# Designing a minibinder against a bis(5'-nucleosyl)-tetraphosphatase

The binder covered a surface of strands, a helix and nearby loops on the asymmetrical bis(5'-nucleosyl)-tetraphosphatase of a Planctomycetota bacterium. All structures and binding outcomes here were computed, and none came from an assay.

Target sequence: MSDDRAKKNGTLPSVVKAAGAVVFRDRGEGPEYLLLRNARHLTWAPPKGHVEPGESLEEAARRELEEELGPQARLAFLPGFEAETTYQVDEGGGPRTKRVTYFLARLEGGEVRRSEEHDAQVWAGLDTALAVLQHEDLRGILKKAHQFLEAQG

Starting binder, 71 residues: MEIDEDDLELLFLIADLLSRRFKKDPNKIFVLYLDVEGSEYKMFIYEKNGEIYYALSKDGEGKVKRFRIFR

Predicted starting complex, target first:
């Protein structure tokens, strides 16, 4: 009889938690979503970053968005939205599992000045943003965010 | 207006990502906004007769460029 109580506890050192947000703006023709391309992986995603010790996921998301988008981007986080996905990434120390929680934030003014971690940015409506996103999980998160926004109006 | 090679490379990379969608929806026009040297441009991307075209607009000024993605 195998030891079927042998769950993998404490294996999370290979899992890195990150938090960010689906960021949108609305300039009169519906929501436009912000996507950034990671310069190392060449993949498109909403802005996010690592959770620091002692931070809640929401605290990390707020801090990371300021770091990733610059101090001139004025963001309002919308309550009630949270979605999670998991990626494999290599950030210079070999492959790691990254678990990312996404909140939802509106750009209310100012300008986005992306960090050097990202070499490109676009704003796009839902259909185009879904075509730019390479990972199916991220497409799902964006669809959920869009559905959430439709329910608000 | 002249676009430098780095910005042109970005445009081609975006068009390549979108090219796979034209097989499913050949009449689709994709619209996005990108930042080129601190200025925001509106980009239209569409397919005609197997070739991909784009147009860029800044403050209402638009130009049509033709390019082809090799498979």
């Amino acid at each position: 009889m195998s030891d079927d109580r042998a769950k993998k506890n404490g294996t999370l050192p290979s899992v890195v938690k990150a938090a960010g947000a689906v960021v949108f703006r609305d300039r009169g023709e519906g929501p436009e979503y912000l996507l950034l391309r990671n310069a190392r992986h060449l993949t498109w995603a909403p802005p996010k970053g690592h959770v620091e010790p002692g931070e809640s996921l929401e605290e990390a998301a707020r801090r990371e968005l300021e770091e990733e988008l610059g101090p001139q981007a004025r963001l309002a986080f919308l309550p009630g939205f949270e979605a999670e996905t998991t990626y494999q990434v290599d950030e210079g120390g070999g492959p790691r599992t990254k678990r990312v929680t996404y909140f939802l934030a509106r750009l209310e003014g100012g300008e986005v000045r992306r960090s050097e971690e990202h070499d490109a940015q676009v704003w796009a409506g839902l259909d185009t943003a879904l075509a730019v996103l390479q990972h199916e999980d991220l497409r799902g998160i964006l669809k959920k965010a869009h559905q959430f926004l439709e329910a608000q109006g | 207006m002249e676009i430098d090679e780095d910005d042109l490379e970005l445009l081609f990379l975006i068009a390549d990502l979108l090219s796979r969608r034209f097989k499913k929806d050949p009449n689709k026009i994709f619209v996005l906004y990108l930042d080129v040297e601190g200025s925001e441009y509106k980009m239209f991307i569409y397919e005609k007769n197997g070739e991909i075209y784009y147009a860029l607009s800044k403050d209402g000024e638009g130009k049509v460029k033709r390019f082809r993605i090799f498979r």

The binder's first helix lay across target Trp44, Ala131 and Gln134. Its first strand paired with the target's backbone at Trp123, and Glu40 on its second strand reached target Arg25 and Arg27. Each variant substituted binder residues in the reference, the best design so far, and was compared with it.

## Variant 1

With isoleucine 14 to leucine, arginine 21 to alanine and phenylalanine 30 to tyrosine, predicted affinity was about flat, so the starting design remained the reference. Leu14 added target Val122 to its contact with target Trp44, and Tyr30 packed as phenylalanine had. Ala21 gave up a salt bridge to target Asp127. Gains and losses may have cancelled.

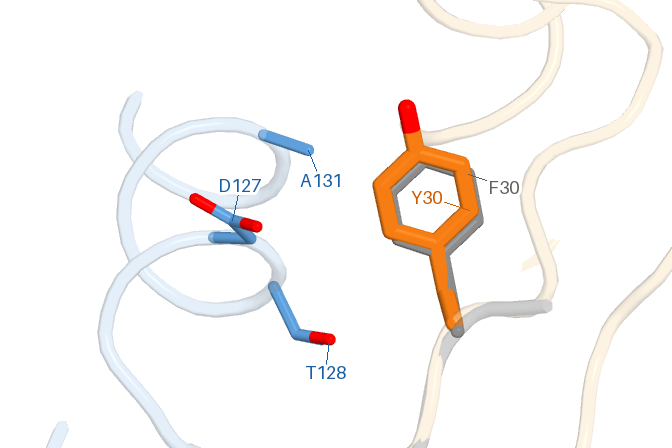
Phenylalanine 30 to tyrosine beside target Asp127, Thr128 and Ala131, with the old side chain gray, the new one orange and the target blue. The close-ups each come from a single predicted structure, whose polar contacts are dashed; a bond that most other predictions lack is treated as absent in the text.

## Variant 2

For leucine 17 to phenylalanine, tyrosine 33 to histidine and leucine 34 to phenylalanine, predicted binding strength shrank sharply. Both phenylalanines gained packing. His33 kept the backbone pairing and hydrogen-bonded to target Glu32, but no longer packed against it or target Trp123. Losing the larger ring may have outweighed the gains.

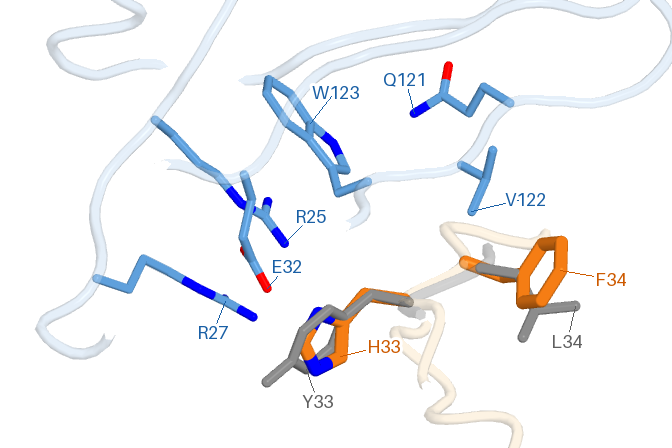
Tyrosine 33 to histidine and leucine 34 to phenylalanine near target Glu32, Val122 and Trp123.

## Variant 3

The binder bearing lysine 28 to serine, valine 31 to phenylalanine, leucine 32 to isoleucine and glutamate 40 to glutamine was predicted to fall far below the reference. Positions 31 and 32 kept their contacts. However, neutral Ser28 and Gln40 lost the salt bridges to target Asp127, Arg25 and Arg27, a plausible cause.

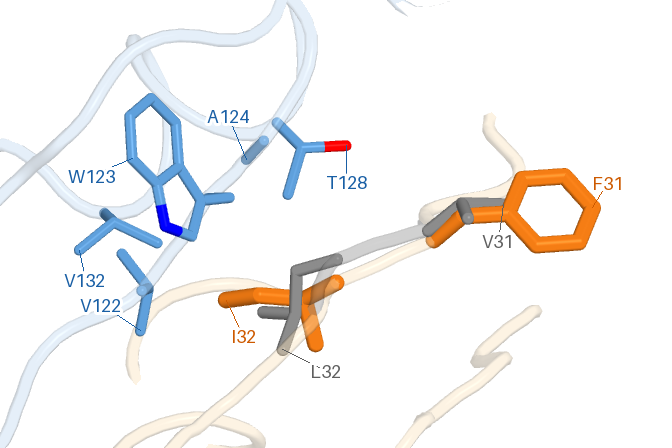
Leucine 32 to isoleucine and valine 31 to phenylalanine near target Val122 and Thr128.

## Variant 4

After leucine 17 to phenylalanine, arginine 21 to isoleucine, phenylalanine 30 to isoleucine and leucine 32 to aspartate, modelled binding deteriorated severely. No reliable placement emerged. Leu32 had rested on target Val122 and Thr128, where burying a charge would probably be costly.

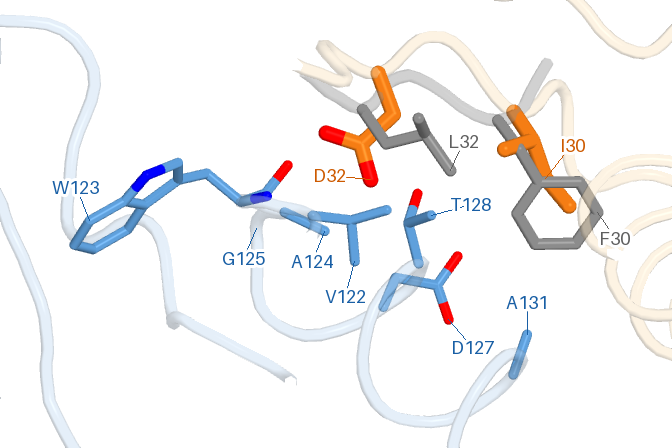
Leucine 32 to aspartate and phenylalanine 30 to isoleucine, overlaid on the earlier pose near target Val122, Thr128 and Ala131.

## Variant 5

Leucine 10 to valine, leucine 17 to arginine, valine 31 to alanine and glutamate 40 to asparagine produced much looser predicted binding. Arg17 gained hydrogen bonds to the target backbone at Ala131, Val132 and Leu133. Against that, Val10 only grazed the target, Ala31 lost its backbone hydrogen bond to target Thr128, and Asn40 could not replace glutamate's salt bridges.

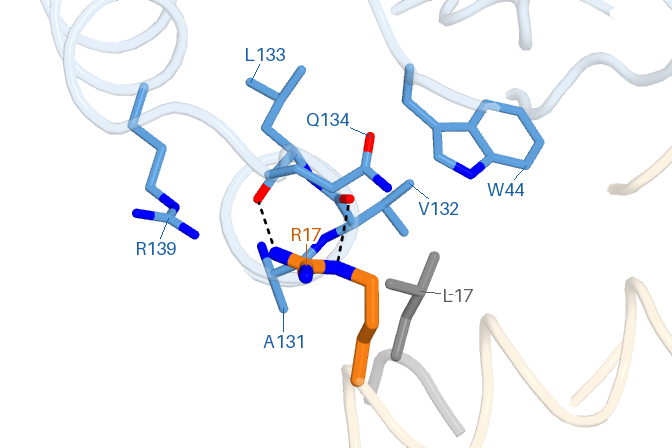
Leucine 17 to arginine near target Ala131, Val132, Leu133 and Gln134.

## Variant 6

Leucine 17 to valine, leucine 18 to methionine, valine 31 to alanine and leucine 32 to valine disfavored binding in the model. The binder adopted a different pose, in which Ala31 had no stable contact and Val32 touched target Thr128 but not Val122. Shorter side chains may have anchored the strand less well.

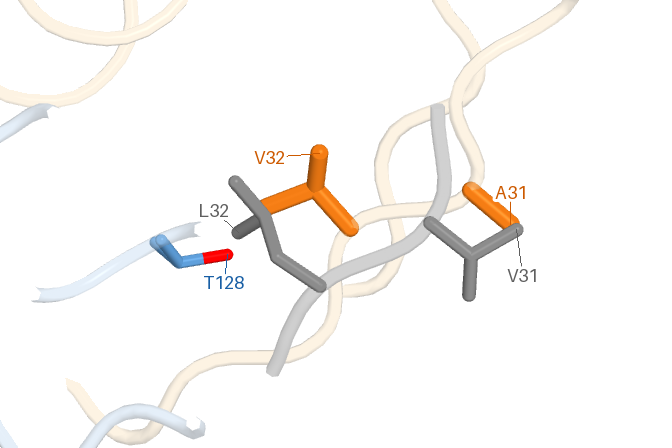
Leucine 32 to valine and valine 31 to alanine near target Thr128, with the old binder overlaid on the new pose.

## Variant 7

With leucine 10 to valine, leucine 17 to arginine, arginine 21 to alanine and valine 31 to alanine, predicted affinity went down. Arg17 again bonded to the target backbone, while Val10 packed poorly and Ala21 lost the bridge to target Asp127. The decline was milder than in variant 5, consistent with Glu40 mattering more than Arg21.

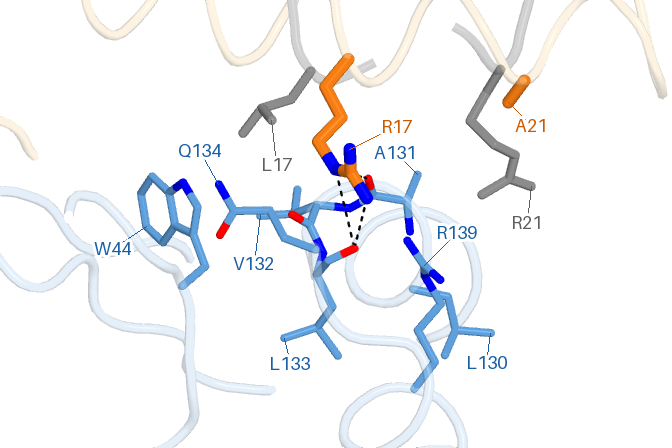
Leucine 17 to arginine and arginine 21 to alanine near target Ala131, Val132 and Gln134.

## Variant 8

For leucine 10 to valine, leucine 13 to glutamine, isoleucine 14 to leucine and leucine 17 to arginine, predicted binding strength grew, and this variant became the reference.

Leu13 had only brushed target Arg37. Glutamine's amide, both a donor and an acceptor, hydrogen-bonded to target Arg37, Trp44 and the Leu42 backbone. Arg17 bonded to the backbone of target Val132 and Leu133, despite the like charge of target Arg139 nearby. Val10 and Leu14 packed on target Trp44, and binder Glu9 gained a salt bridge to target Arg37. The helix seemed to benefit from polar contacts around a nonpolar center, though no substitution was tested alone.

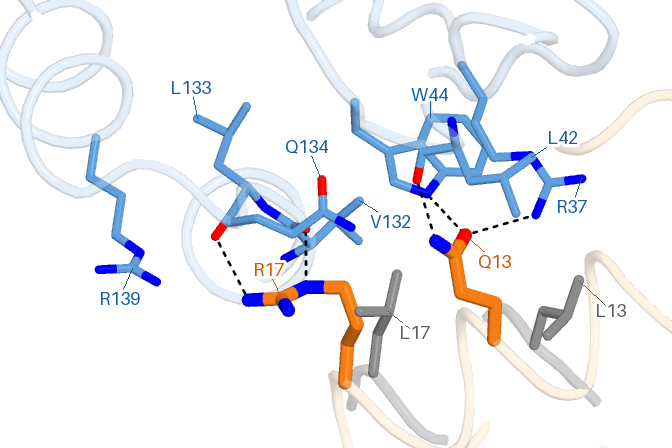
Leucine 17 to arginine and leucine 13 to glutamine near target Arg37, Leu42, Trp44, Val132 and Leu133.

## Variant 9

The binder bearing leucine 14 to glutamine, leucine 18 to glutamine and aspartate 35 to histidine greatly underperformed the reference in the prediction, with no dependable pose. The leucines had covered target Trp44, Val132 and Ala131, nonpolar surfaces that probably suited amides poorly. The acid that bridged to target Arg114 was also gone.

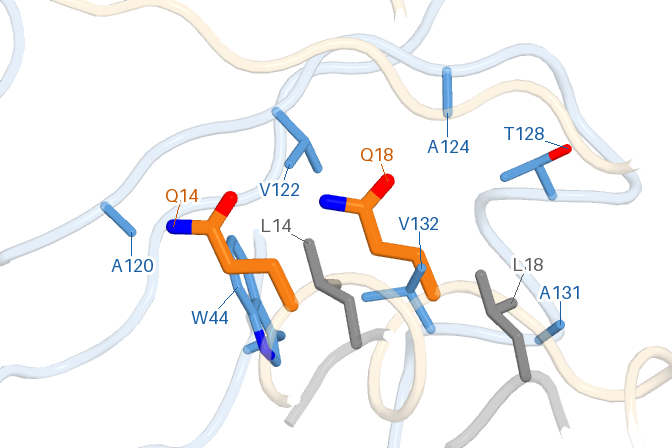
Leucines 14 and 18 to glutamine, overlaid on the earlier pose near target Trp44, Ala131 and Val132.

## Variant 10

After glutamine 13 to lysine, phenylalanine 30 to alanine and tyrosine 33 to methionine, computed binding deteriorated steeply. Lys13 lost glutamine's hydrogen bonds, Ala30 scarcely reached target Thr128, and Met33 kept only its backbone pairing. Any of these losses could have contributed.

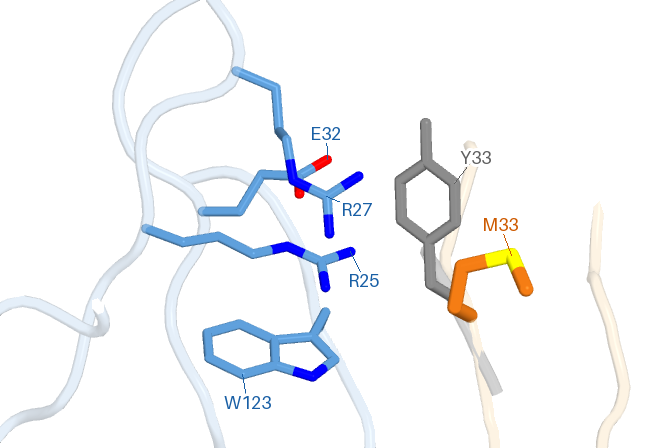
Tyrosine 33 to methionine near target Glu32 and Trp123.

## Variant 11

Glutamine 13 to leucine, leucine 18 to phenylalanine, phenylalanine 30 to isoleucine and glutamate 40 to proline gave far looser predicted binding. Without a credible pose, contacts could not explain the result, although two sources of polar bonds had been removed and the side chains facing target Ala131 reshaped.

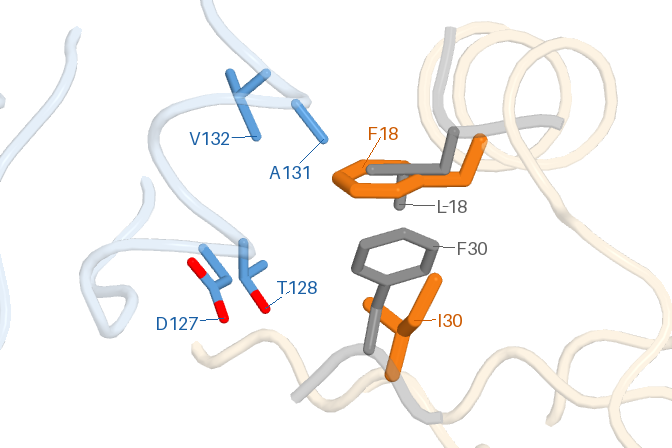
Leucine 18 to phenylalanine and phenylalanine 30 to isoleucine near target Thr128, Ala131 and Val132.

## Variant 12

Isoleucine 3 to leucine, aspartate 35 to glutamate and isoleucine 69 to proline favored binding in the model, and all three were carried into the new reference. Glu35 kept the salt bridge to target Arg114 and added a backbone hydrogen bond with target Gln121, while binder Leu32 and Leu34 settled against target Val122. Its extra methylene perhaps let the strand sit closer. Positions 3 and 69 made no stable target contact, but indirect effects remained possible.

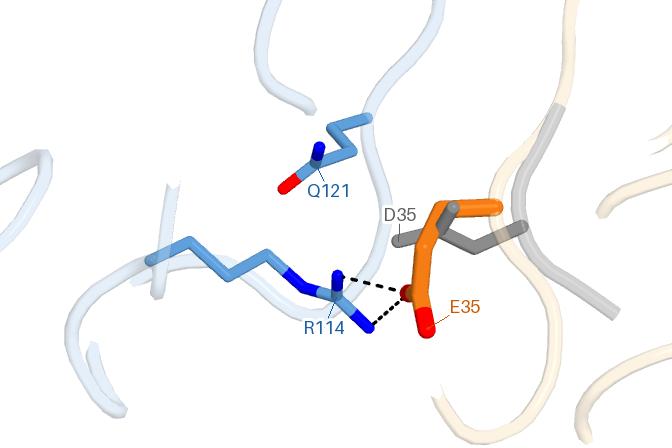
Aspartate 35 to glutamate near target Arg114 and Gln121.

## Variant 13

With glutamate 9 to leucine, arginine 17 to tyrosine, glutamate 35 to aspartate and glutamate 40 to glycine, predicted affinity dropped far. Leu9 and Gly40 lost their salt bridges. Tyr17 packed on target Val132 and Gln134 without arginine's hydrogen bonds, and Asp35 switched from target Arg114 to Arg25. Packing apparently could not replace the polar network.

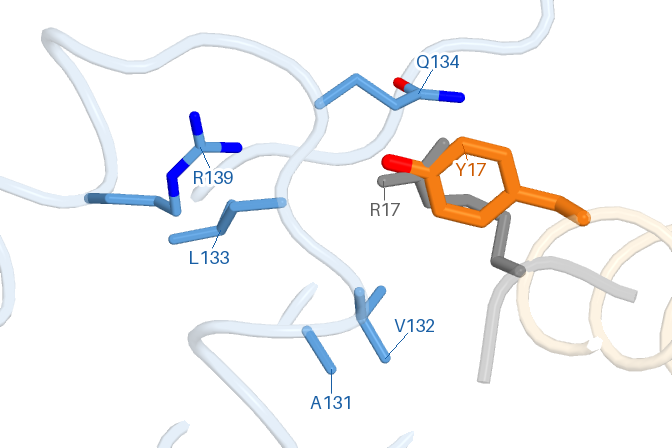
Arginine 17 to tyrosine near target Val132, Leu133 and Gln134.

## Variant 14

For glutamate 9 to aspartate, lysine 28 to isoleucine and glutamate 35 to lysine, predicted binding strength shrank greatly. All three positions lost their salt bridges, as did binder Arg21 and Glu40 when the pose shifted. Lys35 may have been repelled by target Arg114.

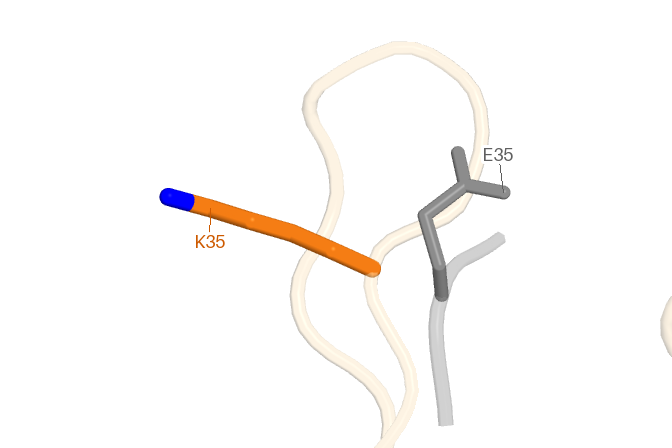
Glutamate 35 to lysine, with the old binder overlaid on the new pose and no target residue close enough to draw.

## Variant 15

The binder bearing phenylalanine 12 to leucine, valine 31 to proline and phenylalanine 44 to valine was predicted to underperform the reference. Binder positions 12 and 44 made no lasting target contact, and Pro31 kept the hydrogen bond to target Thr128. Elsewhere, Arg21 lost its bridge to target Asp127 and Leu34 left target Val122, suggesting an indirect effect through the binder's fold.

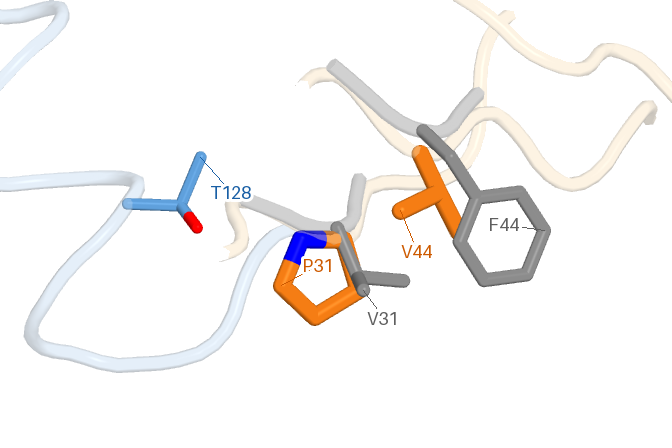
Valine 31 to proline and phenylalanine 44 to valine, shown with target Thr128.

## Variant 16

After arginine 21 to lysine, tyrosine 33 to isoleucine and glutamate 35 to tyrosine, modelled binding deteriorated heavily. Lys21 kept the charge but lost the bridge to target Asp127, and Ile33 left target Glu32. Tyr35 traded its target Arg114 and Gln121 contacts for hydrogen bonds to target Arg25 and Arg27, apparently without compensating.

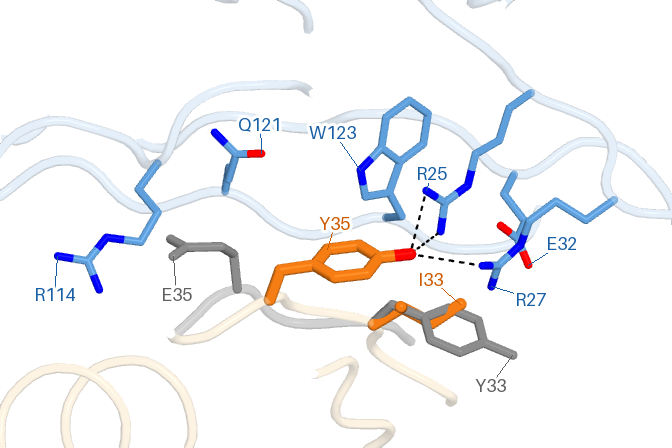
Tyrosine 33 to isoleucine and glutamate 35 to tyrosine near target Arg25, Arg27, Glu32, Arg114 and Trp123.

## Variant 17

Glutamate 9 to lysine, glutamine 13 to lysine and glutamate 35 to aspartate produced much looser computed binding. Both lysines replaced partners of target Arg37 with its own charge, probably inviting repulsion. Asp35 also lost stable contact, although aspartate had reached target Arg114 in an earlier reference.

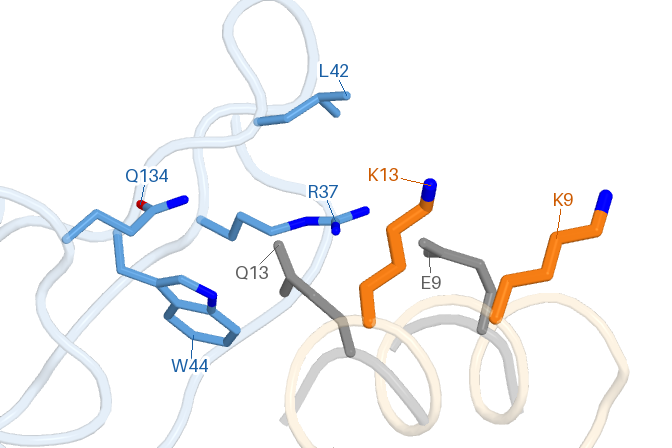
Glutamine 13 and glutamate 9 to lysine near target Arg37, Leu42 and Trp44.

## Variant 18

Glutamate 9 to arginine, glutamine 13 to glycine, lysine 28 to arginine and glutamate 35 to leucine were predicted to disfavor binding. Positions 9, 28 and 35 lost their salt bridges, and Gly13 lost the hydrogen bonds. Leu35 preserved the pairing and packing with target Gln121, which may have limited the damage.

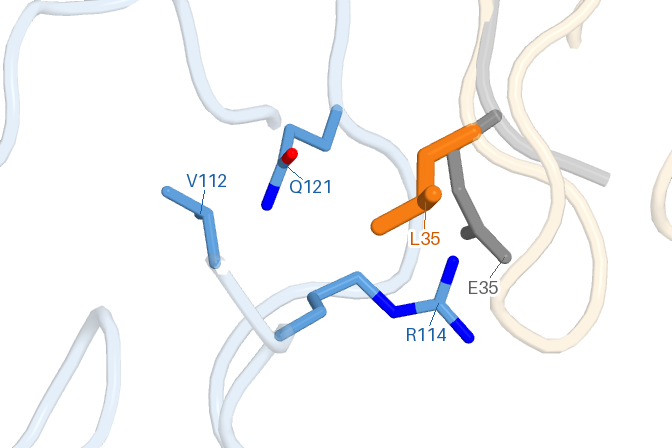
Glutamate 35 to leucine near target Arg114 and Gln121.

## What the target wanted

Variant 12 was the best design overall, with a confidently modelled interface and far better predicted binding than the start. It combined the substitutions of variants 8 and 12.

Final binder: MELDEDDLEVLFQLADRLSRRFKKDPNKIFVLYLEVEGSEYKMFIYEKNGEIYYALSKDGEGKVKRFRPFR

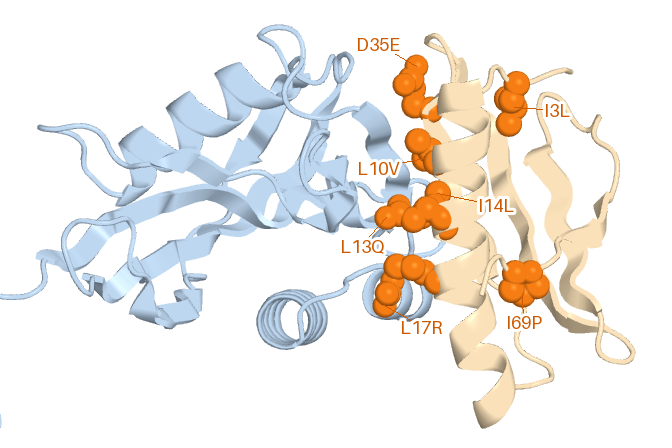
The final complex, with the target pale blue, the binder pale orange and side chains differing from the start as orange spheres.

Because substitutions came in groups, preferences at single positions were inferences. On the binder's helix, the predictions favored aliphatic residues at 10, 14 and 18, covering target Trp44, Ala131 and Val132. Beside these, they favored glutamine at 13 for target Arg37, Leu42 and Trp44, and arginine at 17 for the target backbone from Ala131 to Leu133.

Along the binder's first strand, they favored an aromatic ring at 30 against target Thr128 and Ala131, valine at 31, leucines at 32 and 34 on target Val122, and tyrosine at 33 against target Glu32 and Trp123.

Around the rim, they favored complementary charges: Glu9 for target Arg37, Glu35 for target Arg114, Glu40 for target Arg25 and Arg27, and Arg21 and Lys28 for target Asp127, although Arg21 was once removed with little net change. The predictions argued against removing those acids, placing positive charges opposite them on the binder's side of the target's arginines, putting polar groups at 14, 18 or 32, and giving up the rings at 30 and 33.